Q: A glutamate sits on a strand of the target, a bacterial HIT family protein, in a site that also takes in nearby helices and loops. What sequences are we starting from?

The target: MKTFGNFDPRSIVAEDDLFTLIWDKYPVSPGHLLIVVKRPVARFQELTDNERSRLMHWMAWSTDHLYSTLQPKPDGINFGLNDGEAAGQTVGQLHFHMIPRYRGDAPDPRGGVRFVLPERARYW

The starting nanobody: QVKLEESGGGLVQAGGSLRLSCAASGRTSILSLMGWFRQTPGKERELVAAIIGPYDTTHYADSVKGRFTISRDNAKSTVYLQMNSLKPEDTAVYYCAAREFFLPDLYWGPGTQVTVSS

A model of the two together, with the target as the first chain:
Amino acid sequence: MKTFGNFDPRSIVAEDDLFTLIWDKYPVSPGHLLIVVKRPVARFQELTDNERSRLMHWMAWSTDHLYSTLQPKPDGINFGLNDGEAAGQTVGQLHFHMIPRYRGDAPDPRGGVRFVLPERARYW
Amino acid sequence: QVKLEESGGGLVQAGGSLRLSCAASGRTSILSLMGWFRQTPGKERELVAAIIGPYDTTHYADSVKGRFTISRDNAKSTVYLQMNSLKPEDTAVYYCAAREFFLPDLYWGPGTQVTVSS
């Protein structure tokens, strides 16, 4: 399984015993954050109940800090996980994306995560 | 604002020990990283050891693993570097450093000299 390997501590935003939070190496937007599980597991169903609970905590914590710390302040956040190759998972070690959004960063932001299938995303 | 002040540097014989301290003052609750870097003349500062918040996970450079230990006090305002089994190549200016969550820039202390004689 392809993993993130060892992180440079300077790239670590925060961490605990279960997860490491890092800036994405290839950010989609300013502040693009990854919440990476420390165990070498690939799929969401492999997470323990404790890991799933902690992931939710990190999502909440990160949301608060992204809105309170970044300048300019984000106007929204897309949350996502690519679970499996069919969903675009390329690094096998499970990692959750938080992608800050800024007014004007796309010509039409409607649909959001629906655009994982662009031919079917519009409902308008 | 955060201010960092180091202490504990000095001259020591190879094989000896020193303990560095770094006291942080100001808004220390927002710090994601506190740690130690070192620099020799003509070279870039290199990471020696760090504590990453909020749960104090420790990290070490390969060159110091097993010899150096980083720790933080209960109030999380002071970090320590216990340096054992010192070698002449550990000679450097040691800088305390800190970084806020989600911001890239480091705060730096003024530095303290460590000299290990053979």

A: Every structure and effect on binding here is computed, a model's informed guess rather than a measurement. Numbering runs sequentially along each chain, without an antibody scheme, and substitutions are always in the binder. The starting design is our current lead.

Q: What does G53I do?

A: G53, in CDR2, makes a backbone-to-backbone hydrogen bond with that glutamate, target E15. Isoleucine is expected to hurt badly, and no reliable complex emerges. The close backbone pairing may need glycine's small size or flexibility.

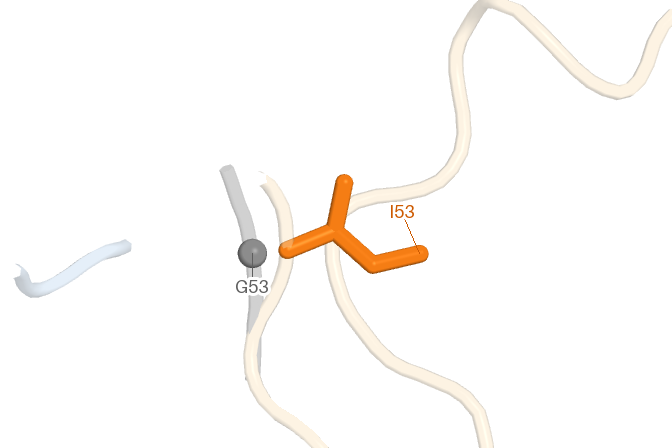
G53I, with the old side chain gray and the new one orange; target residues, blue in these close-ups, are too distant to appear. Throughout, dashed lines are the polar contacts of just the one model drawn; a bond that most other predictions lack is treated as absent in the text.

Q: And G53D?

A: This replaces the same glycine opposite target E15. It is a far poorer predicted binder, with no dependable placement. The negative charges could repel, but since isoleucine also fares badly, losing glycine is the simpler explanation.

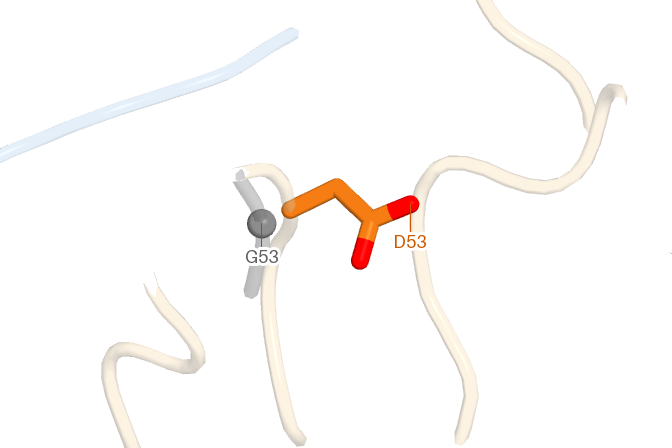
G53D, with no target residue near enough to draw.

Q: What about I52G+G53F+P54A?

A: Beside the glycine, I52 rests against target I12, A14 and E15, and P54 against W58. The variant underperforms severely in silico and has no settled pose. Losing G53 might suffice, but the three effects cannot be separated.

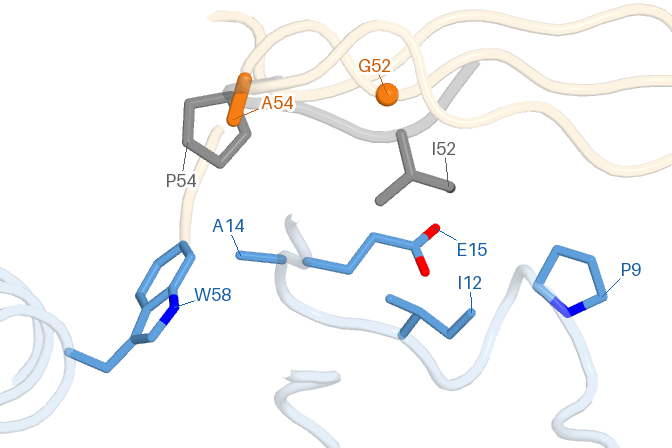
I52G and P54A with target P9, I12, A14, E15 and W58.

Q: How does I52L+F101V+F102W fare?

A: Along with I52, this changes two CDR3 residues. F101 touches target A14 and W61, while F102 occupies a largely hydrophobic pocket formed by V13, W23, L33, W61, H65, L66 and T69. The step is expected to reduce affinity sharply, leaving the pose uncertain. Tryptophan may crowd the pocket, though either other substitution could be responsible.

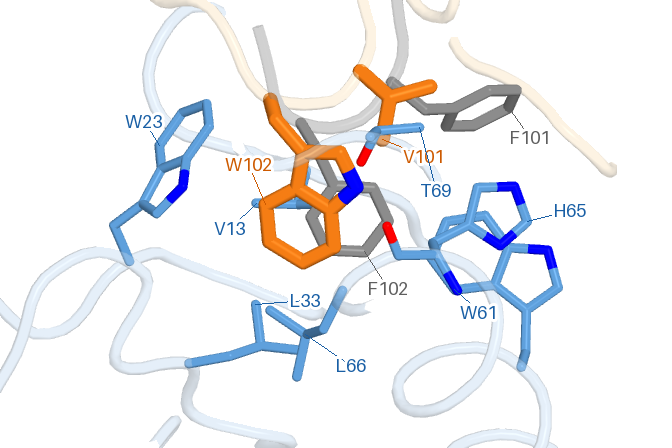
F102W and F101V with target V13, W23, L33, W61, H65, L66 and T69.

Q: What happens with G53R+T57H+R99M?

A: G53 and T57 both meet target E15, and R99, in CDR3, hydrogen-bonds to the backbone of R10 and I12. This is a much poorer predicted binder, lacking a credible pose. Methionine cannot reproduce arginine's side-chain hydrogen bonds, but the glycine is gone too, so the cause is ambiguous.

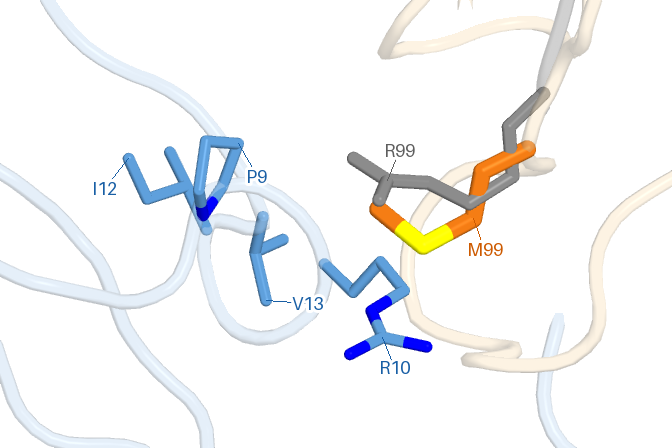
R99M with target P9, R10, I12 and V13.

Q: What does L103M change?

A: L103, in CDR3, leans on target T69. Predicted binding stays about level, so the current lead stands. Methionine only grazes W23 and T69, suggesting a peripheral position where either hydrophobic side chain serves.

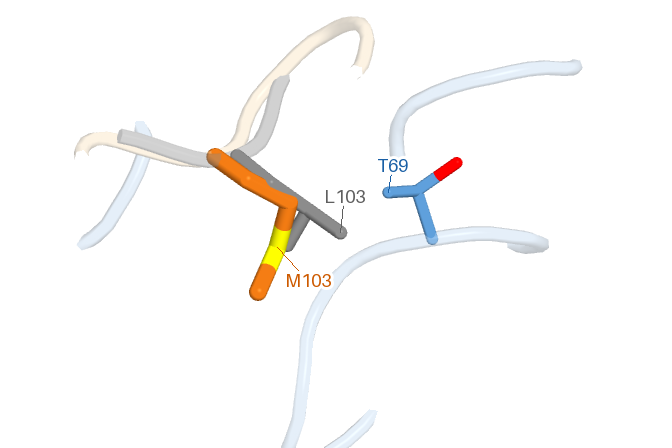
L103M with target T69.

Q: What about S32N?

A: S32, in CDR1, just brushes target V13. The substitution is expected to hurt. Asparagine hydrogen-bonds to the V13 backbone, and binder Y55 gains a hydrogen bond to target H57, while binder I52 trades target A14 for P9. Accommodating the larger side chain may cost more than the new bonds return.

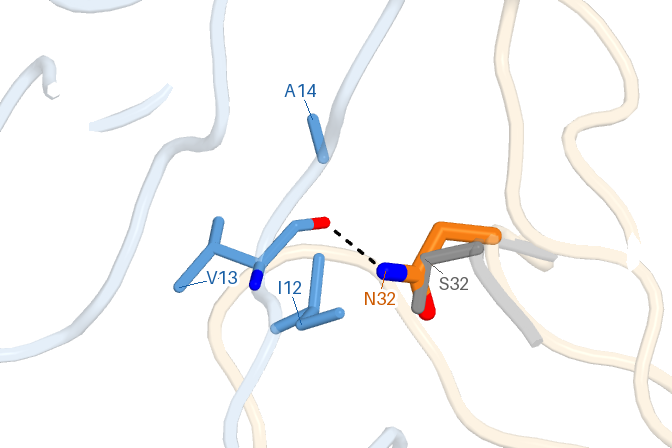
S32N with target I12, V13 and A14.

Q: And R99P?

A: R99 supplies the hydrogen bonds to the backbone of target R10 and I12. Proline is expected to reduce affinity greatly, and the model cannot place the binder confidently. It removes those donors and may also distort CDR3.

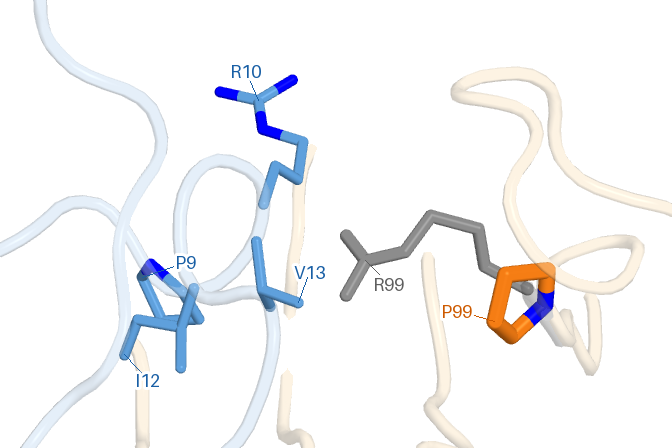
R99P with target P9, R10, I12 and V13.

Q: How does Y55S+R99S+F102L do?

A: Y55, in CDR2, lies against target D16 and W58, R99 holds the target backbone, and F102 fills the pocket. The combination underperforms by a wide margin in silico, without a reliable pose. Serine is probably too short to replace R99, though all three side chains shrink together.

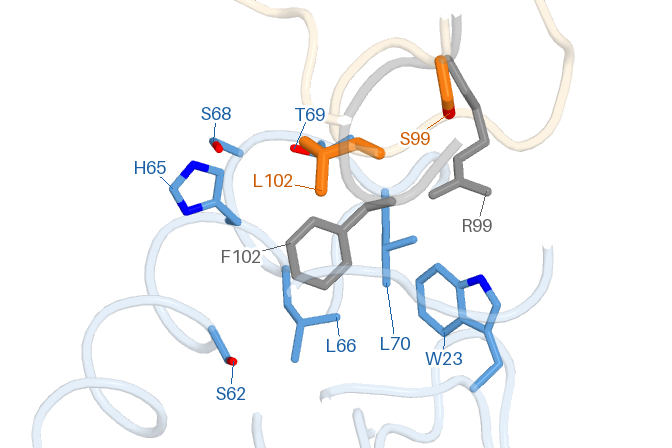
F102L and R99S with target W23, S62, H65, L66, T69 and L70.

Q: What of T57D+R99Y+F101L?

A: T57 touches target E15, R99 bonds to R10 and I12, and F101 covers A14 and W61. These substitutions are expected to hurt severely, and no trustworthy complex results. Losing R99 is again a suspect, as is placing a negative charge beside E15.

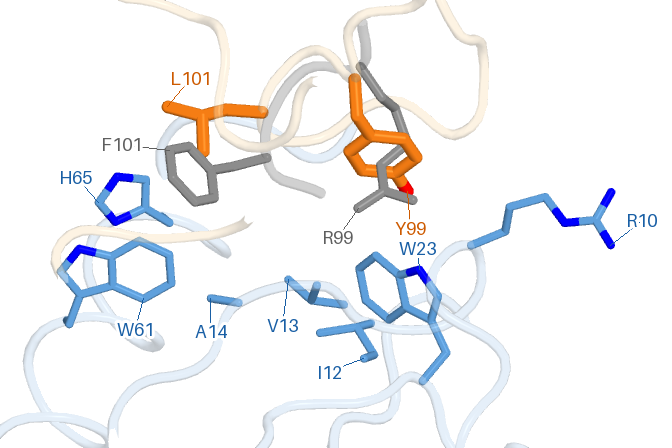
R99Y and F101L with target R10, I12, V13, A14, W23, W61 and H65.

Q: What does F102V do alone?

A: F102 reaches across the pocket, from target V13 to T69. Valine performs about equally in silico and is not adopted. It keeps H65, L66 and T69 and makes a backbone hydrogen bond to W23. Binder F101 gains target H65, P104 gains W23, and I52 exchanges E15 for P9. These adjustments may offset the missing ring.

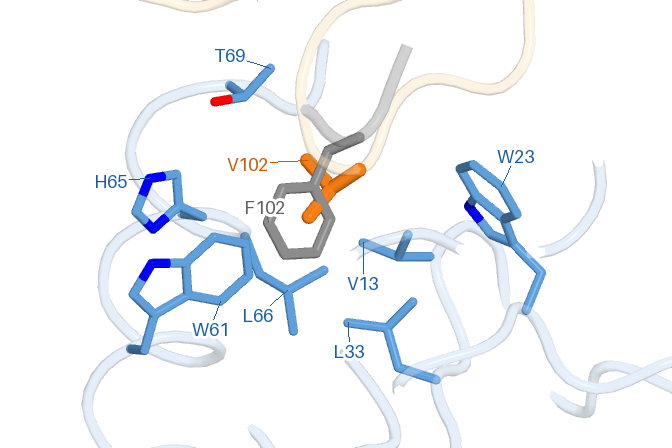
F102V with target V13, W23, L33, W61, H65, L66 and T69.

Q: And H59L+F102V?

A: Alongside the same pocket substitution, this replaces H59, a CDR2 residue that touches target P9 and hydrogen-bonds to E15. The pair makes a far poorer predicted binder with no clear pose. Since F102V alone is neutral, H59L is the likely cause, presumably because leucine cannot bond to the glutamate.

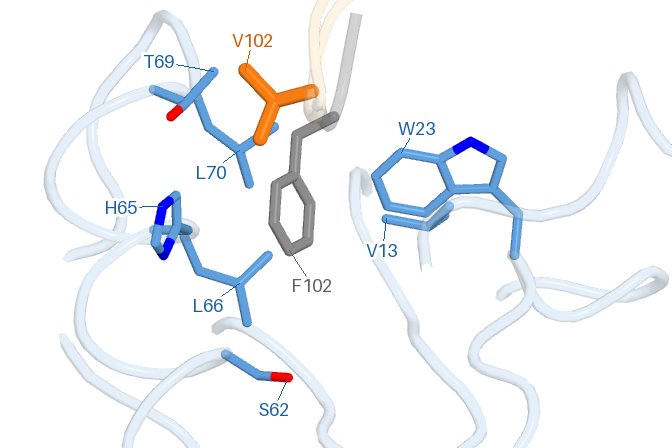
F102V with target V13, W23, S62, H65, L66, T69 and L70.

Q: How does T57I+F102M fare?

A: T57 sits against target E15, and F102 in the pocket. The step is expected to enhance affinity, and it becomes the current lead. I57 reaches both E15 and D16, M102 keeps the pocket contacts except W23, and binder F101 picks up H65. Isoleucine's extra surface or methionine's flexible fit could explain it, but neither is isolated.

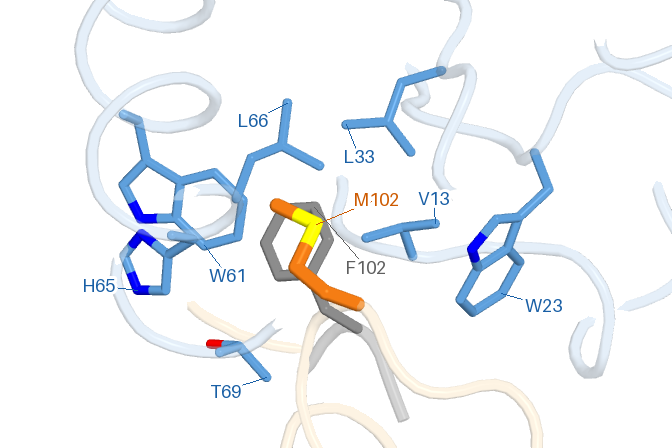
F102M with target V13, W23, L33, W61, H65, L66 and T69.

Q: What about S32G?

A: S32 has only its faint contact with target V13. Glycine outperforms it in silico and joins the current lead. G32 makes no lasting target contact, so contacts do not explain the gain. Given the asparagine result, less bulk here may let the loops settle more easily.

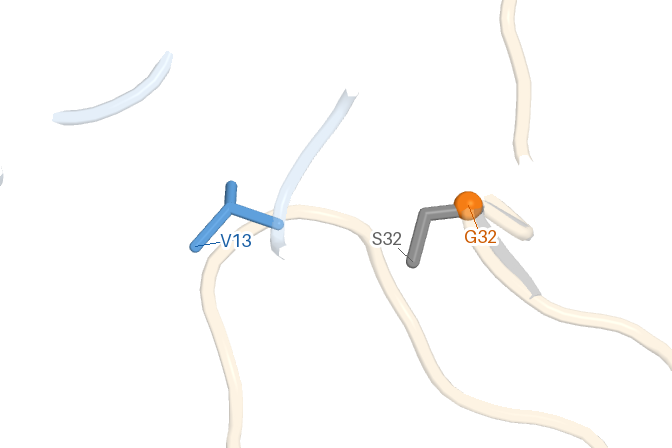
S32G with target V13.

Q: What does Y55H do?

A: Y55 lies on target D16 and W58. Histidine is expected to make little difference, and tyrosine stays. The smaller ring touches both residues, which suggests that tyrosine's hydroxyl contributes little.

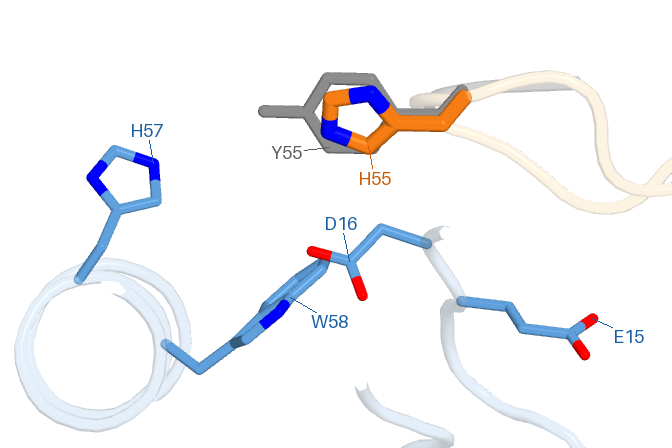
Y55H with target E15, D16, H57 and W58.

Q: And L33F+Y55V+L106F?

A: Binder L33, in CDR1, skims target P9 and R10, Y55 meets D16 and W58, and L106, in CDR3, has no consistent target contact. Together they give a better predicted binder, and all three enter the current lead. F33 still only skims P9 and R10, V55 keeps just D16, F106 grazes R10, and binder I52 gains P9. The new rings might firm up the binder's own packing, but these small contact changes single out no substitution.

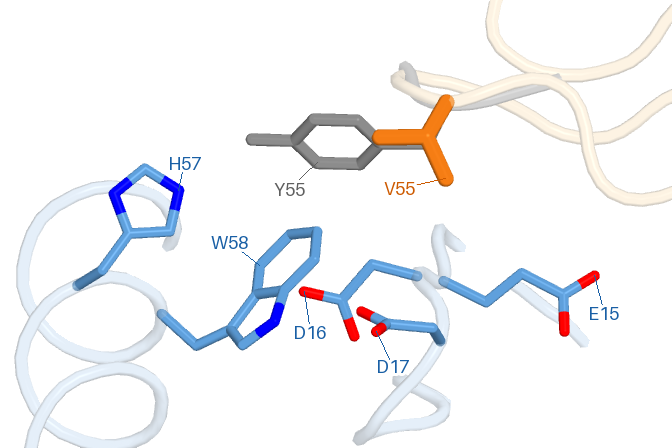
Y55V with target E15, D16, D17, H57 and W58.

Q: What happens with M102Y?

A: In the current lead, M102 touches target V13, L33, W61, S62, H65, L66 and T69. Tyrosine underperforms heavily in silico, despite keeping all those contacts and adding a hydrogen bond to S62. Since phenylalanine fits in earlier designs, the hydroxyl may crowd the pocket or be costly to bury.

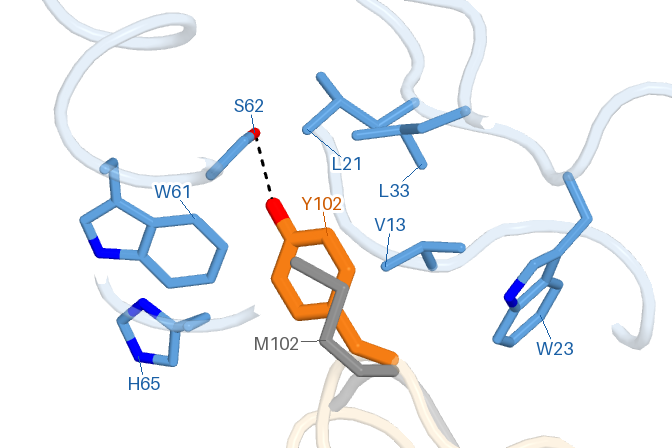
M102Y with target V13, L21, W23, L33, W61, S62 and H65.

Q: And F106D?

A: F106 makes only glancing contact with target R10. Aspartate is expected to reduce affinity drastically, leaving no convincing pose, even though it could in principle attract the arginine. So light a contact hardly explains the loss; a hydrophobic residue here may support CDR3.

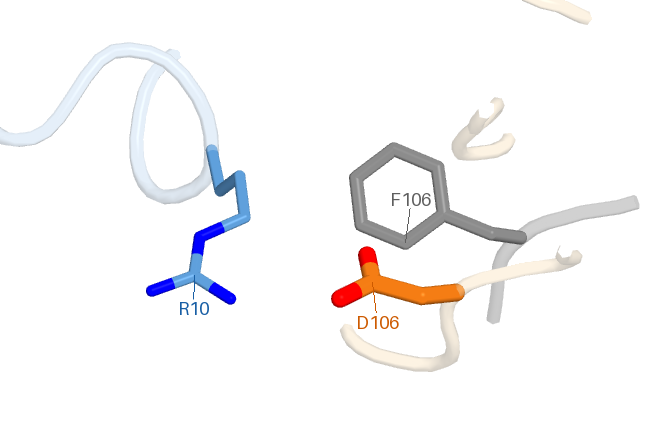
F106D with target R10.

Q: Which design comes out best overall?

A: The one carrying S32G+L33F+Y55V+T57I+F102M+L106F. It is a far better predicted binder than the start, with a confidently modelled interface.

Its sequence: QVKLEESGGGLVQAGGSLRLSCAASGRTSILGFMGWFRQTPGKERELVAAIIGPVDITHYADSVKGRFTISRDNAKSTVYLQMNSLKPEDTAVYYCAAREFMLPDFYWGPGTQVTVSS

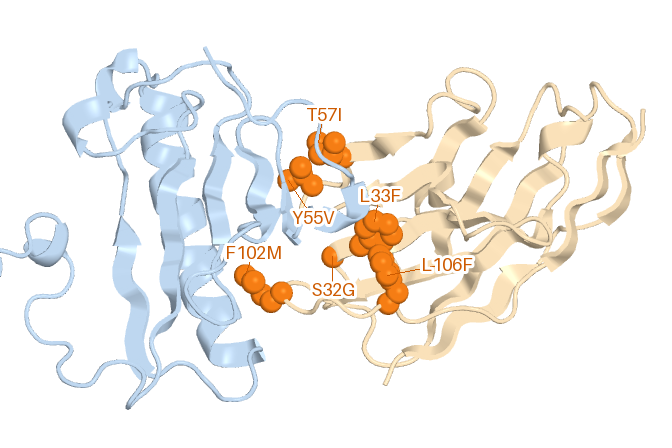
The final complex, with the target pale blue, the binder pale orange and the side chains that differ from the start as orange spheres.

Q: What does this target want from a binder?

A: The predictions favor keeping G53 and H59 for their hydrogen bonds to target E15, and R99 for the backbone of R10 and I12. Around them, the favored design has hydrophobic packing: binder I52 on target I12 and A14, P54 on W58, F101 on W61, and framework F37 and L47 on R10 and P9, though none of these is tested alone.

The pocket beside target W61 suits a nonpolar residue at binder position 102. Phenylalanine and valine are comparable, and methionine, paired with I57, does better in silico. The predictions also favor glycine at 32 and a hydrophobic residue at 106, while 55 and 103 allow some variety.

They argue against a side chain at 53, replacing H59 or R99, asparagine at 32, tyrosine at 102 and aspartate at 106. An added hydrogen bond alone is no assurance of better predicted binding.